# Lecture Notes: Redesigning a Minibinder Against a GreA/GreB C-terminal Domain Protein

## The target and its site

The target was a transcription elongation factor GreA/GreB C-terminal domain-containing protein from Eubacteriales. Factors of the GreA/GreB family help stalled RNA polymerase resume transcription.

Target sequence: MSFLISHENCRRLHEQITAITACATALEKENKRLDEELSYLTGVYLPQIKKLLAEAECDDAHGMAVPQAVIGSDVNVTDMDTDEEFHFRIVSSATFELEGDDVTFSSPIGKALMMRKVGDIVEFNAPIGTIRYKIVSITLNSDIDFTNHKSVQTV

The site on the target combined several surfaces. Its strands offered nonpolar and aromatic side chains (F86, F88, F124, I131, Y133) and the acidic D79. Loops added D81, L98, G100, S107, P127 and I128, and a short helical stretch contributed P108 and I109.

The binder was a 68-residue minibinder, and its starting version served as the first parent.

Starting binder sequence: SEEEREALRRLRRKAEIIEAKVEDPPAIEVVRIVESSSSYEEAIARVRERFENSPDGRKRRILRELLQ

This is the structural model for those sequences.
Amino acid sequence: MSFLISHENCRRLHEQITAITACATALEKENKRLDEELSYLTGVYLPQIKKLLAEAECDDAHGMAVPQAVIGSDVNVTDMDTDEEFHFRIVSSATFELEGDDVTFSSPIGKALMMRKVGDIVEFNAPIGTIRYKIVSITLNSDIDFTNHKSVQTV
Amino acid sequence: SEEEREALRRLRRKAEIIEAKVEDPPAIEVVRIVESSSSYEEAIARVRERFENSPDGRKRRILRELLQ
């Protein structure tokens, strides 16, 4: 199945691949361990983005929509229990000045959203119980800056 | 009152969602403070005491979100 992803968003996803690869290569050249997030990015996220791009066609027909929740994407959901609507922007922990809608991809909400599709019902656990969101829309409207890299911090 | 108990429950839900978005040490700390508090006023006072003037900008941001 081909997915239509705008030319700009195809560019953005290719740039993510390049940036993540460069970060991992730089740390390996310095004999530093990849932290947990970069390990996820290289081992789990990159193969999925490469597959997504391999299955997609670059075409502007659907505006800024993307087929799956990627890093940097704006995800709108409906809470299945309260009918409240939420907006999340998926970011990395390297994002230094987080805003209130920001969700890191390694957080409980972030993990639940990553690579999921419009119409999916996703879950995460909180002390108050299991929270269920239905994904209503996914768009990619901005680049994510991977240059502020937090390598493994030693005490 | 029931209104104050409901206010505390809403604050707890908000704090837990804040933690579920980022899961950094300040977000974990705010959940611990709010869950161990017996009233809305106590929870807010305790969070303000530790977060309001912190040099850690993450703590100041979390306080703003909690007060919204």

Helix 1 of the binder and the loop after it made most of the contacts, with a smaller contribution from helix 4. Each mutant was compared with the parent, the best design so far, and replaced it only if it ranked higher. Structures and outcomes alike were computed, not measured: each binding label rests on how the interface scored in a predicted structure.

## 1. E to Y at position 23, E to R at position 65

Binder residue E23, in the loop after helix 1, packed against target P108. E65, on helix 4, lay only lightly against target E99 and G100. The mutant replaced both acids, one with a large aromatic residue and the other with a basic one.

The pair was predicted to diminish binding, so the parent stayed. The model did not place this mutant confidently enough for new contacts to be read. The old contacts do not explain the result either, since an arginine near E99 might have been expected to help.

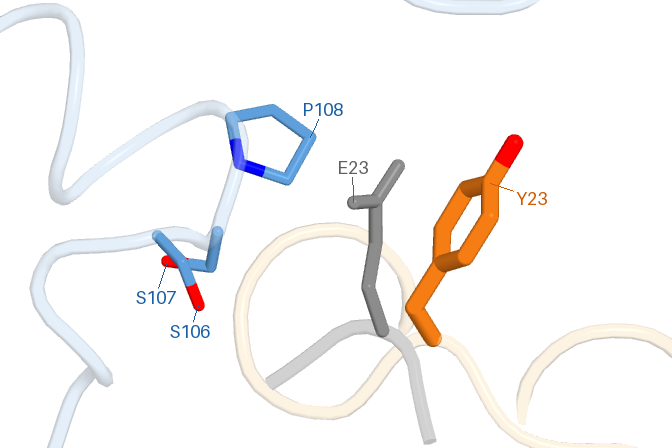
Close-up of E to Y at position 23, with the old side chain in gray, the new one in orange and target residues S106, S107 and P108 in blue. Only one of the repeated predictions is pictured each time, with dashes for its possible hydrogen bonds; only those that persist from model to model count as bonds in the text.

## 2. V to L at position 22, E to I at position 35

V22, in the same binder loop, packed on target L98, while its backbone hydrogen-bonded to T104. E35, on helix 2, made slight contact with target P127. Both substitutions put in branched nonpolar side chains.

This mutant came out behind in the prediction and was dropped. Again the modelled placement was too uncertain to show what either new residue touched. Leucine is larger than valine and may have fitted less easily at position 22, but the two substitutions cannot be separated.

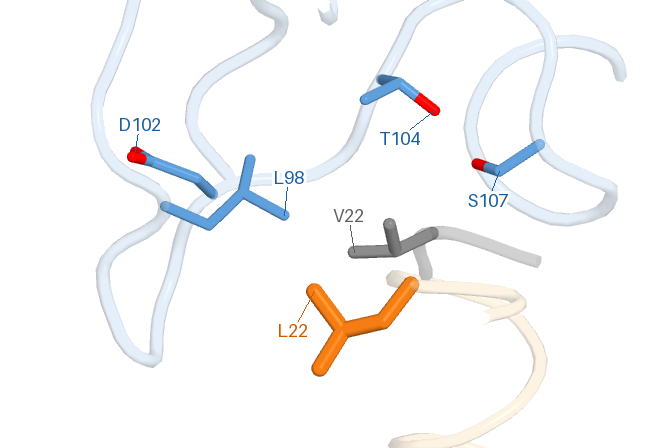
Close-up of V to L at position 22, with target residues L98, D102, T104 and S107.

## 3. R to A at position 12

R12 sat on helix 1 of the binder and had no steady contact with the target. The substitution removed a long, positively charged side chain and left a small nonpolar one.

The change was predicted to destabilize the complex, and R12 was kept. No reliable placement was available for the mutant. With no contact to lose, the result has no explanation at the interface.

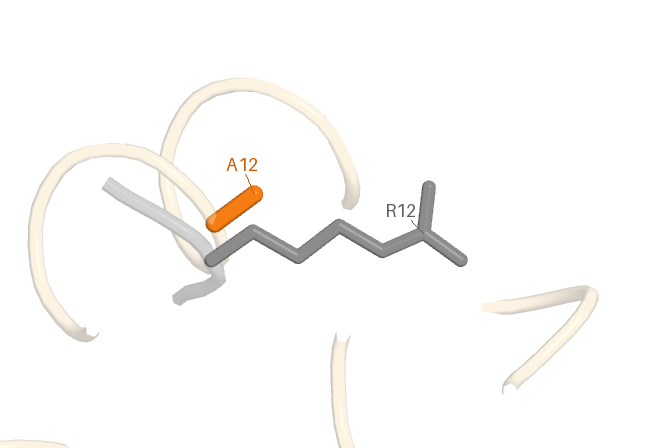
Close-up of R to A at position 12, where no target residue is close enough to be drawn.

## 4. I to K at position 17, E to Y at position 35

I17, on helix 1, lay lightly against target I109, and E35 lay lightly against P127. The mutant put a charged lysine at the first position and an aromatic tyrosine at the second.

The prediction placed this mutant behind the parent, which was retained. Its contacts could not be read with confidence. A charged side chain beside the nonpolar I109 is a plausible cost, though tyrosine's share remains unknown.

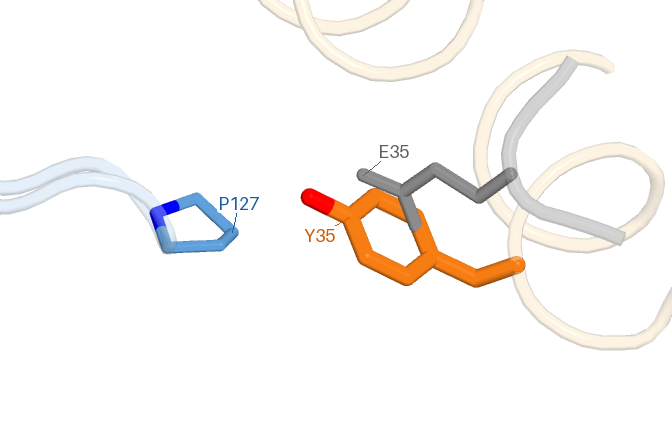
Close-up of E to Y at position 35, with target residue P127.

## 5. E to V at position 16, E to H at position 65

E16, on helix 1, packed on target P127, and its side chain hydrogen-bonded to the backbone of I128. E65 again made only light contact with E99 and G100. Valine replaced the first acid and histidine the second.

Together the substitutions were predicted to diminish binding, and neither was carried forward. The mutant's pose was not predicted with confidence. Valine's side chain cannot form a hydrogen bond, which may have mattered next to I128, but histidine could also have contributed.

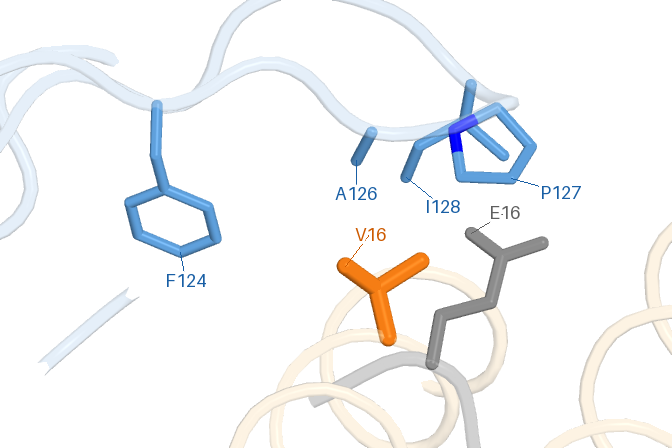
Close-up of E to V at position 16, with target residues F124, A126, P127 and I128.

## 6. V to A at position 31

V31, on helix 2 of the binder, had no steady target contact in this parent. Alanine kept the position nonpolar but made it smaller.

The smaller residue was predicted to destabilize the complex, so V31 remained. The model gave no trustworthy view of the mutant interface, and the parent's contacts offer no reason for the loss.

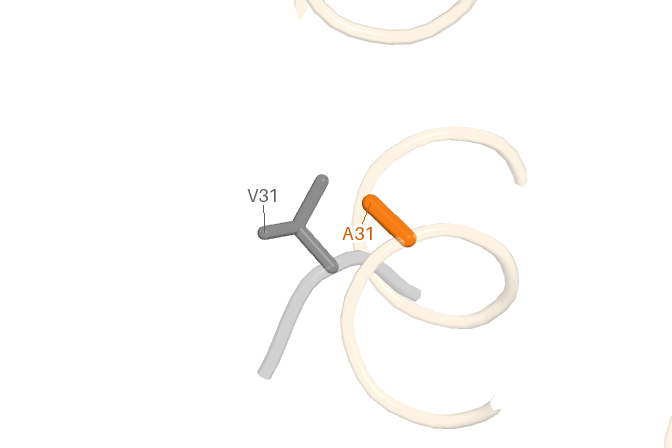
Close-up of V to A at position 31, where no target residue is close enough to be drawn.

## 7. I to F at position 17, K to W at position 21

I17 touched target I109 lightly. K21, at the end of helix 1, did much more: it packed on F88 and V103, its side chain hydrogen-bonded to the backbone of G100, and its own backbone hydrogen-bonded to T104 and S107. Both substitutions brought in larger aromatic side chains.

The mutant fell behind the parent in the prediction and was set aside. Its new contacts could not be assigned reliably. The added bulk may have been hard to accommodate, but the two positions were not tested apart.

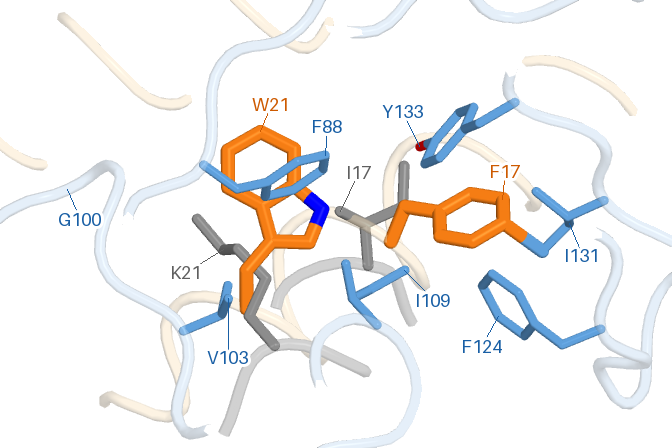
Close-up of I to F at position 17 and K to W at position 21, with target residues F88, G100, V103, I109, F124, I131 and Y133.

## 8. E to S at position 16

E16 still packed on target P127 and used its side chain to hydrogen-bond to the backbone of I128. Serine is much smaller and carries no charge, but it stays polar.

This single substitution was predicted to boost binding by a large margin, and S16 entered the parent. Curiously, the modelled contacts became thinner: S16 only grazed A126, P127 and I128, and binder R61 no longer packed on L98. Contacts therefore do not account for the gain, although a small, uncharged polar residue may simply suit this spot better.

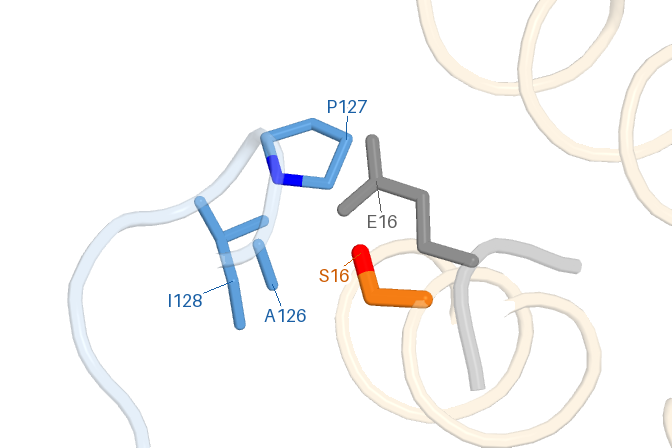
Close-up of E to S at position 16, with target residues A126, P127 and I128.

## 9. E to L at position 23, E to M at position 35

E23 packed on target P108, and E35 lay lightly against P127. Both acids were exchanged for nonpolar residues.

The mutant came out plainly ahead in the prediction, so L23 and M35 joined S16 in the parent. L23 kept the contact with P108, while M35 packed on both P127 and I128. Nonpolar methionine is a sensible partner for those two nonpolar residues, but the gain belongs to the pair and cannot be assigned to either one.

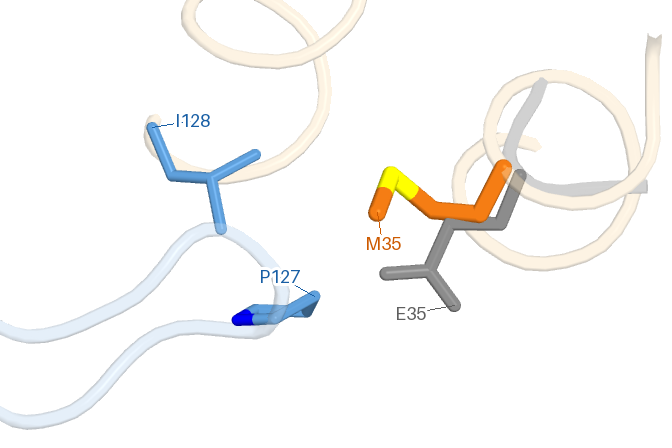
Close-up of E to M at position 35, with target residues P127 and I128.

## 10. R to E at position 13

In this parent, R13 on helix 1 formed salt bridges with target D79 and D81 and packed on T82, I128 and I131. The substitution reversed its charge.

It was predicted to destabilize the complex severely, and R13 stayed. The new glutamate sat close to D79, negative beside negative. Losing the salt bridges and gaining repulsion is the likely reason, and here no second substitution clouds the reading.

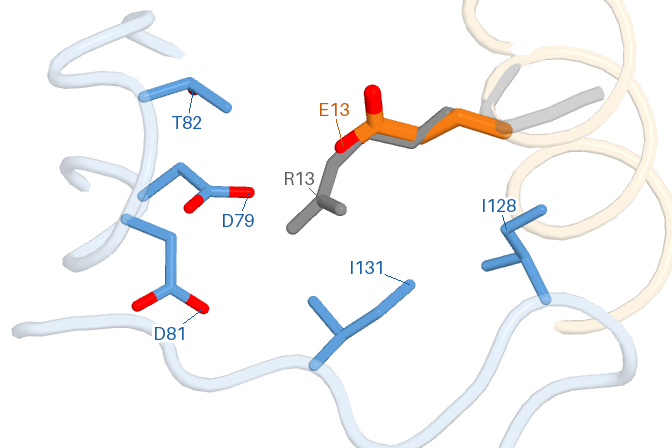
Close-up of R to E at position 13, with target residues D79, D81, T82, I128 and I131.

## 11. S to A at position 16, A to I at position 20

S16 lightly touched target A126, P127 and I128. A20, further along helix 1, packed on P108, I109 and F124, and its backbone hydrogen-bonded to S107 and I109. The mutant removed a hydroxyl at one position and added bulk at the other.

A large predicted loss of binding followed, and the parent was unchanged. No confident placement emerged for the new residues. Isoleucine may have been too large for a position held so close to the target, though the loss of serine's polar group could also have played a part.

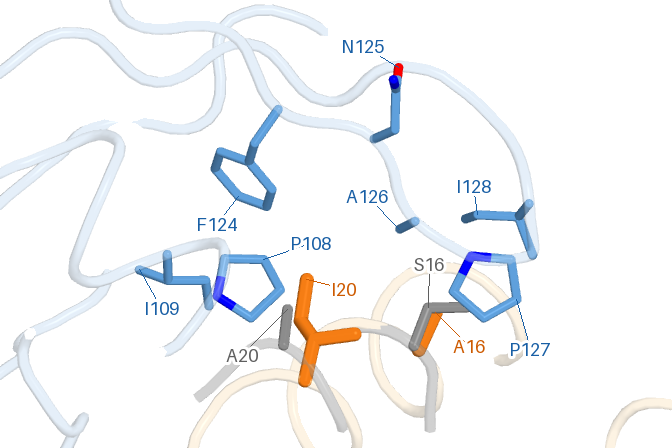
Close-up of S to A at position 16 and A to I at position 20, with target residues P108, I109, F124, N125, A126, P127 and I128.

## 12. L to P at position 23, E to L at position 65

L23 packed on target P108, and E65 lay lightly against G100. Proline, which is rigid, took the loop position, and leucine replaced the acid on helix 4.

The mutant was predicted to diminish binding and was not kept. P23 packed on S107 instead of P108, while L65 packed more fully on G100. Losing the P108 contact may have hurt, and the extra contact at G100 evidently did not make up the difference.

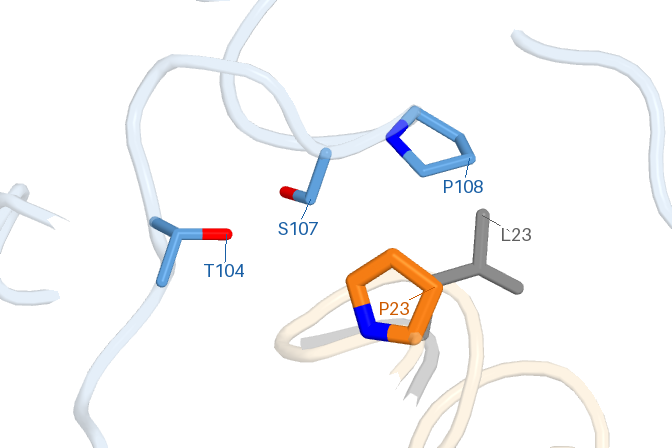
Close-up of L to P at position 23, with target residues T104, S107 and P108.

## 13. S to Q at position 16, I to V at position 17

S16 still grazed A126, P127 and I128, while I17 now packed on target F86. Glutamine lengthened the first side chain, and valine shortened the second.

The pair came out far behind in the prediction, leaving the parent in place. Yet Q16 packed on all three of its neighbors, and its side chain hydrogen-bonded to the backbone of I128. Elsewhere, R10 gained a salt bridge with E84 and R61 packed on E99. On the other side of the ledger, V17 made only light contacts, without the packing on F86, and V31 and M35 no longer packed on P127. The smaller valine may have cost the F86 contact; more contacts at one residue did not mean a better complex.

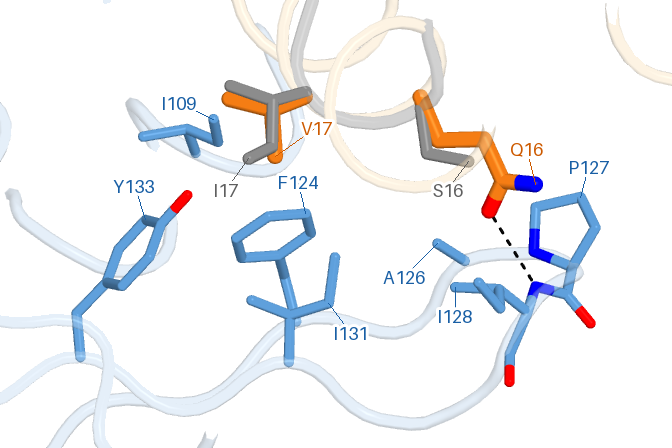
Close-up of S to Q at position 16 and I to V at position 17, with target residues I109, F124, A126, P127, I128, I131 and Y133.

## 14. A to S at position 20, L to Q at position 23

A20 packed on P108, I109 and F124, with backbone hydrogen bonds to S107 and I109. L23 packed on P108. Both substitutions introduced uncharged polar side chains, and serine is only slightly larger than alanine.

This mutant was predicted to stabilize the complex, a plain gain, and S20 and Q23 were carried forward. Both positions kept the contacts they had before. Nearby, S16 now packed on P127 and V22 on T104. The unchanged contacts at the edited positions do not explain the gain, nor do they show which substitution mattered more.

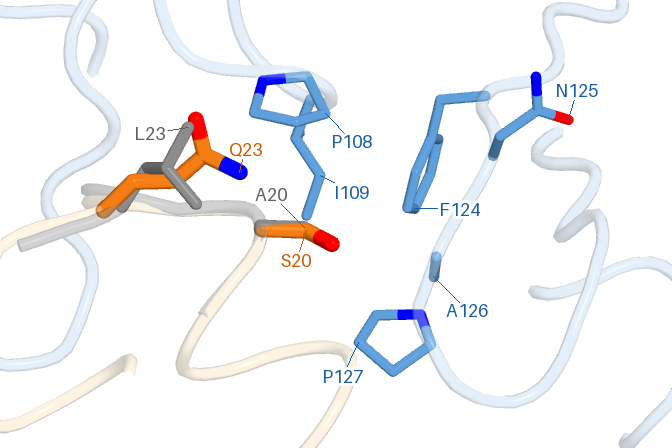
Close-up of A to S at position 20 and L to Q at position 23, with target residues P108, I109, F124, N125, A126 and P127.

## 15. K to M at position 21, V to A at position 31

K21 packed on F88 and V103, its side chain hydrogen-bonded to the backbone of G100, and its backbone bonded to T104 and S107. V31 now packed on target P127. Methionine removed the lysine's charge, and alanine shortened the valine.

The prediction put the mutant about level with the parent, so neither substitution was adopted. M21 kept the packing on F88 and V103 and both backbone hydrogen bonds, added D101, and lost the bond to G100. A31 merely brushed P127, V22 no longer packed on T104, and R61 lost its hydrogen bond to the backbone of L98. Methionine's nonpolar side chain probably preserved much of what lysine did against F88 and V103.

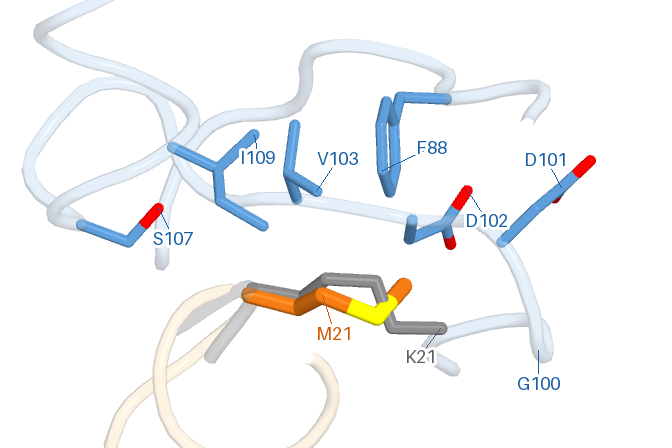
Close-up of K to M at position 21, with target residues F88, G100, D101, D102, V103, S107 and I109.

## 16. R to A at position 12, I to R at position 28

R12 made slight contact with target I128, and I28, on helix 2, had no steady target contact. One substitution removed a positive charge from the binder, and the other added one.

The mutant was predicted to diminish binding, and the parent held. A12 still touched I128 lightly, and R28 reached nothing steadily. V22 lost its packing on T104 and R61 its hydrogen bond to L98, but the previous mutant lost the same two contacts without falling behind. The cause remains open.

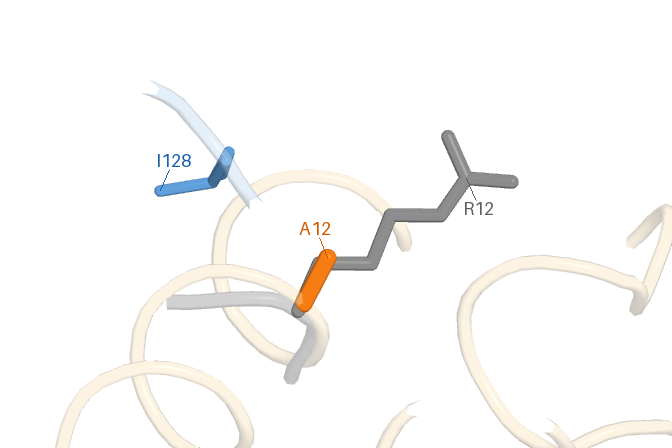
Close-up of R to A at position 12, with target residue I128.

## The best design

The overall best was the mutant from section 14, carrying S16, S20, Q23 and M35. It was predicted to bind far better than the starting design, through an interface modelled with confidence.

Final binder sequence: SEEEREALRRLRRKASIIESKVQDPPAIEVVRIVMSSSSYEEAIARVRERFENSPDGRKRRILRELLQ

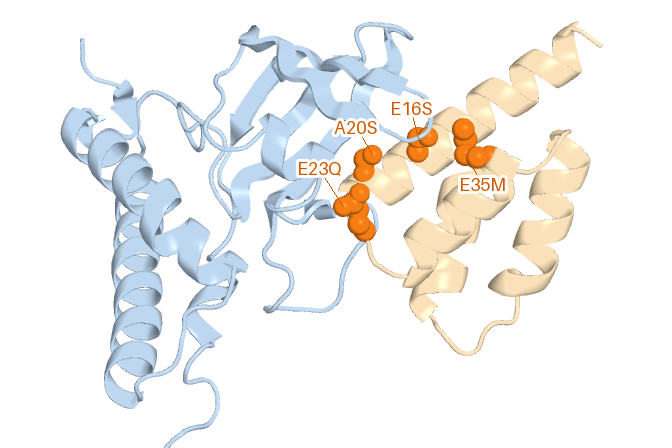
The whole final complex, with the target in pale blue, the binder in pale orange and the side chains that differ from the start as orange spheres.

## What this target wants from a binder

The predictions favor a binder whose first helix carries the interface. Position 13 needs a positive charge facing target D79 and D81; reversing it gave a large predicted loss with no other change involved. Position 16 favors serine: replacing glutamate with it was a large predicted gain on its own, while valine, alanine and glutamine all appeared in losing pairs.

Position 17 is best left as isoleucine, near F86 and I109, since lysine, phenylalanine and valine all came in mutants that fell behind. Position 20 favors a small residue, with serine in a winning pair and isoleucine in a losing one. Position 21 should pack on F88 and V103; lysine does so, methionine seems tolerable, and tryptophan came in a losing pair.

In the loop, position 23 favors a side chain that keeps contact with P108, as leucine and glutamine did in winning pairs. On helix 2, methionine at position 35 offers nonpolar contact with P127, although its own share of the gain is unproven. R12 and V31 deserve caution: each was predicted to matter when replaced alone, for reasons the contacts do not reveal.

Above all, avoid negative charge near D79, and be wary of added bulk along helix 1. Counting contacts is a poor guide here, because the largest single gain came with fewer of them.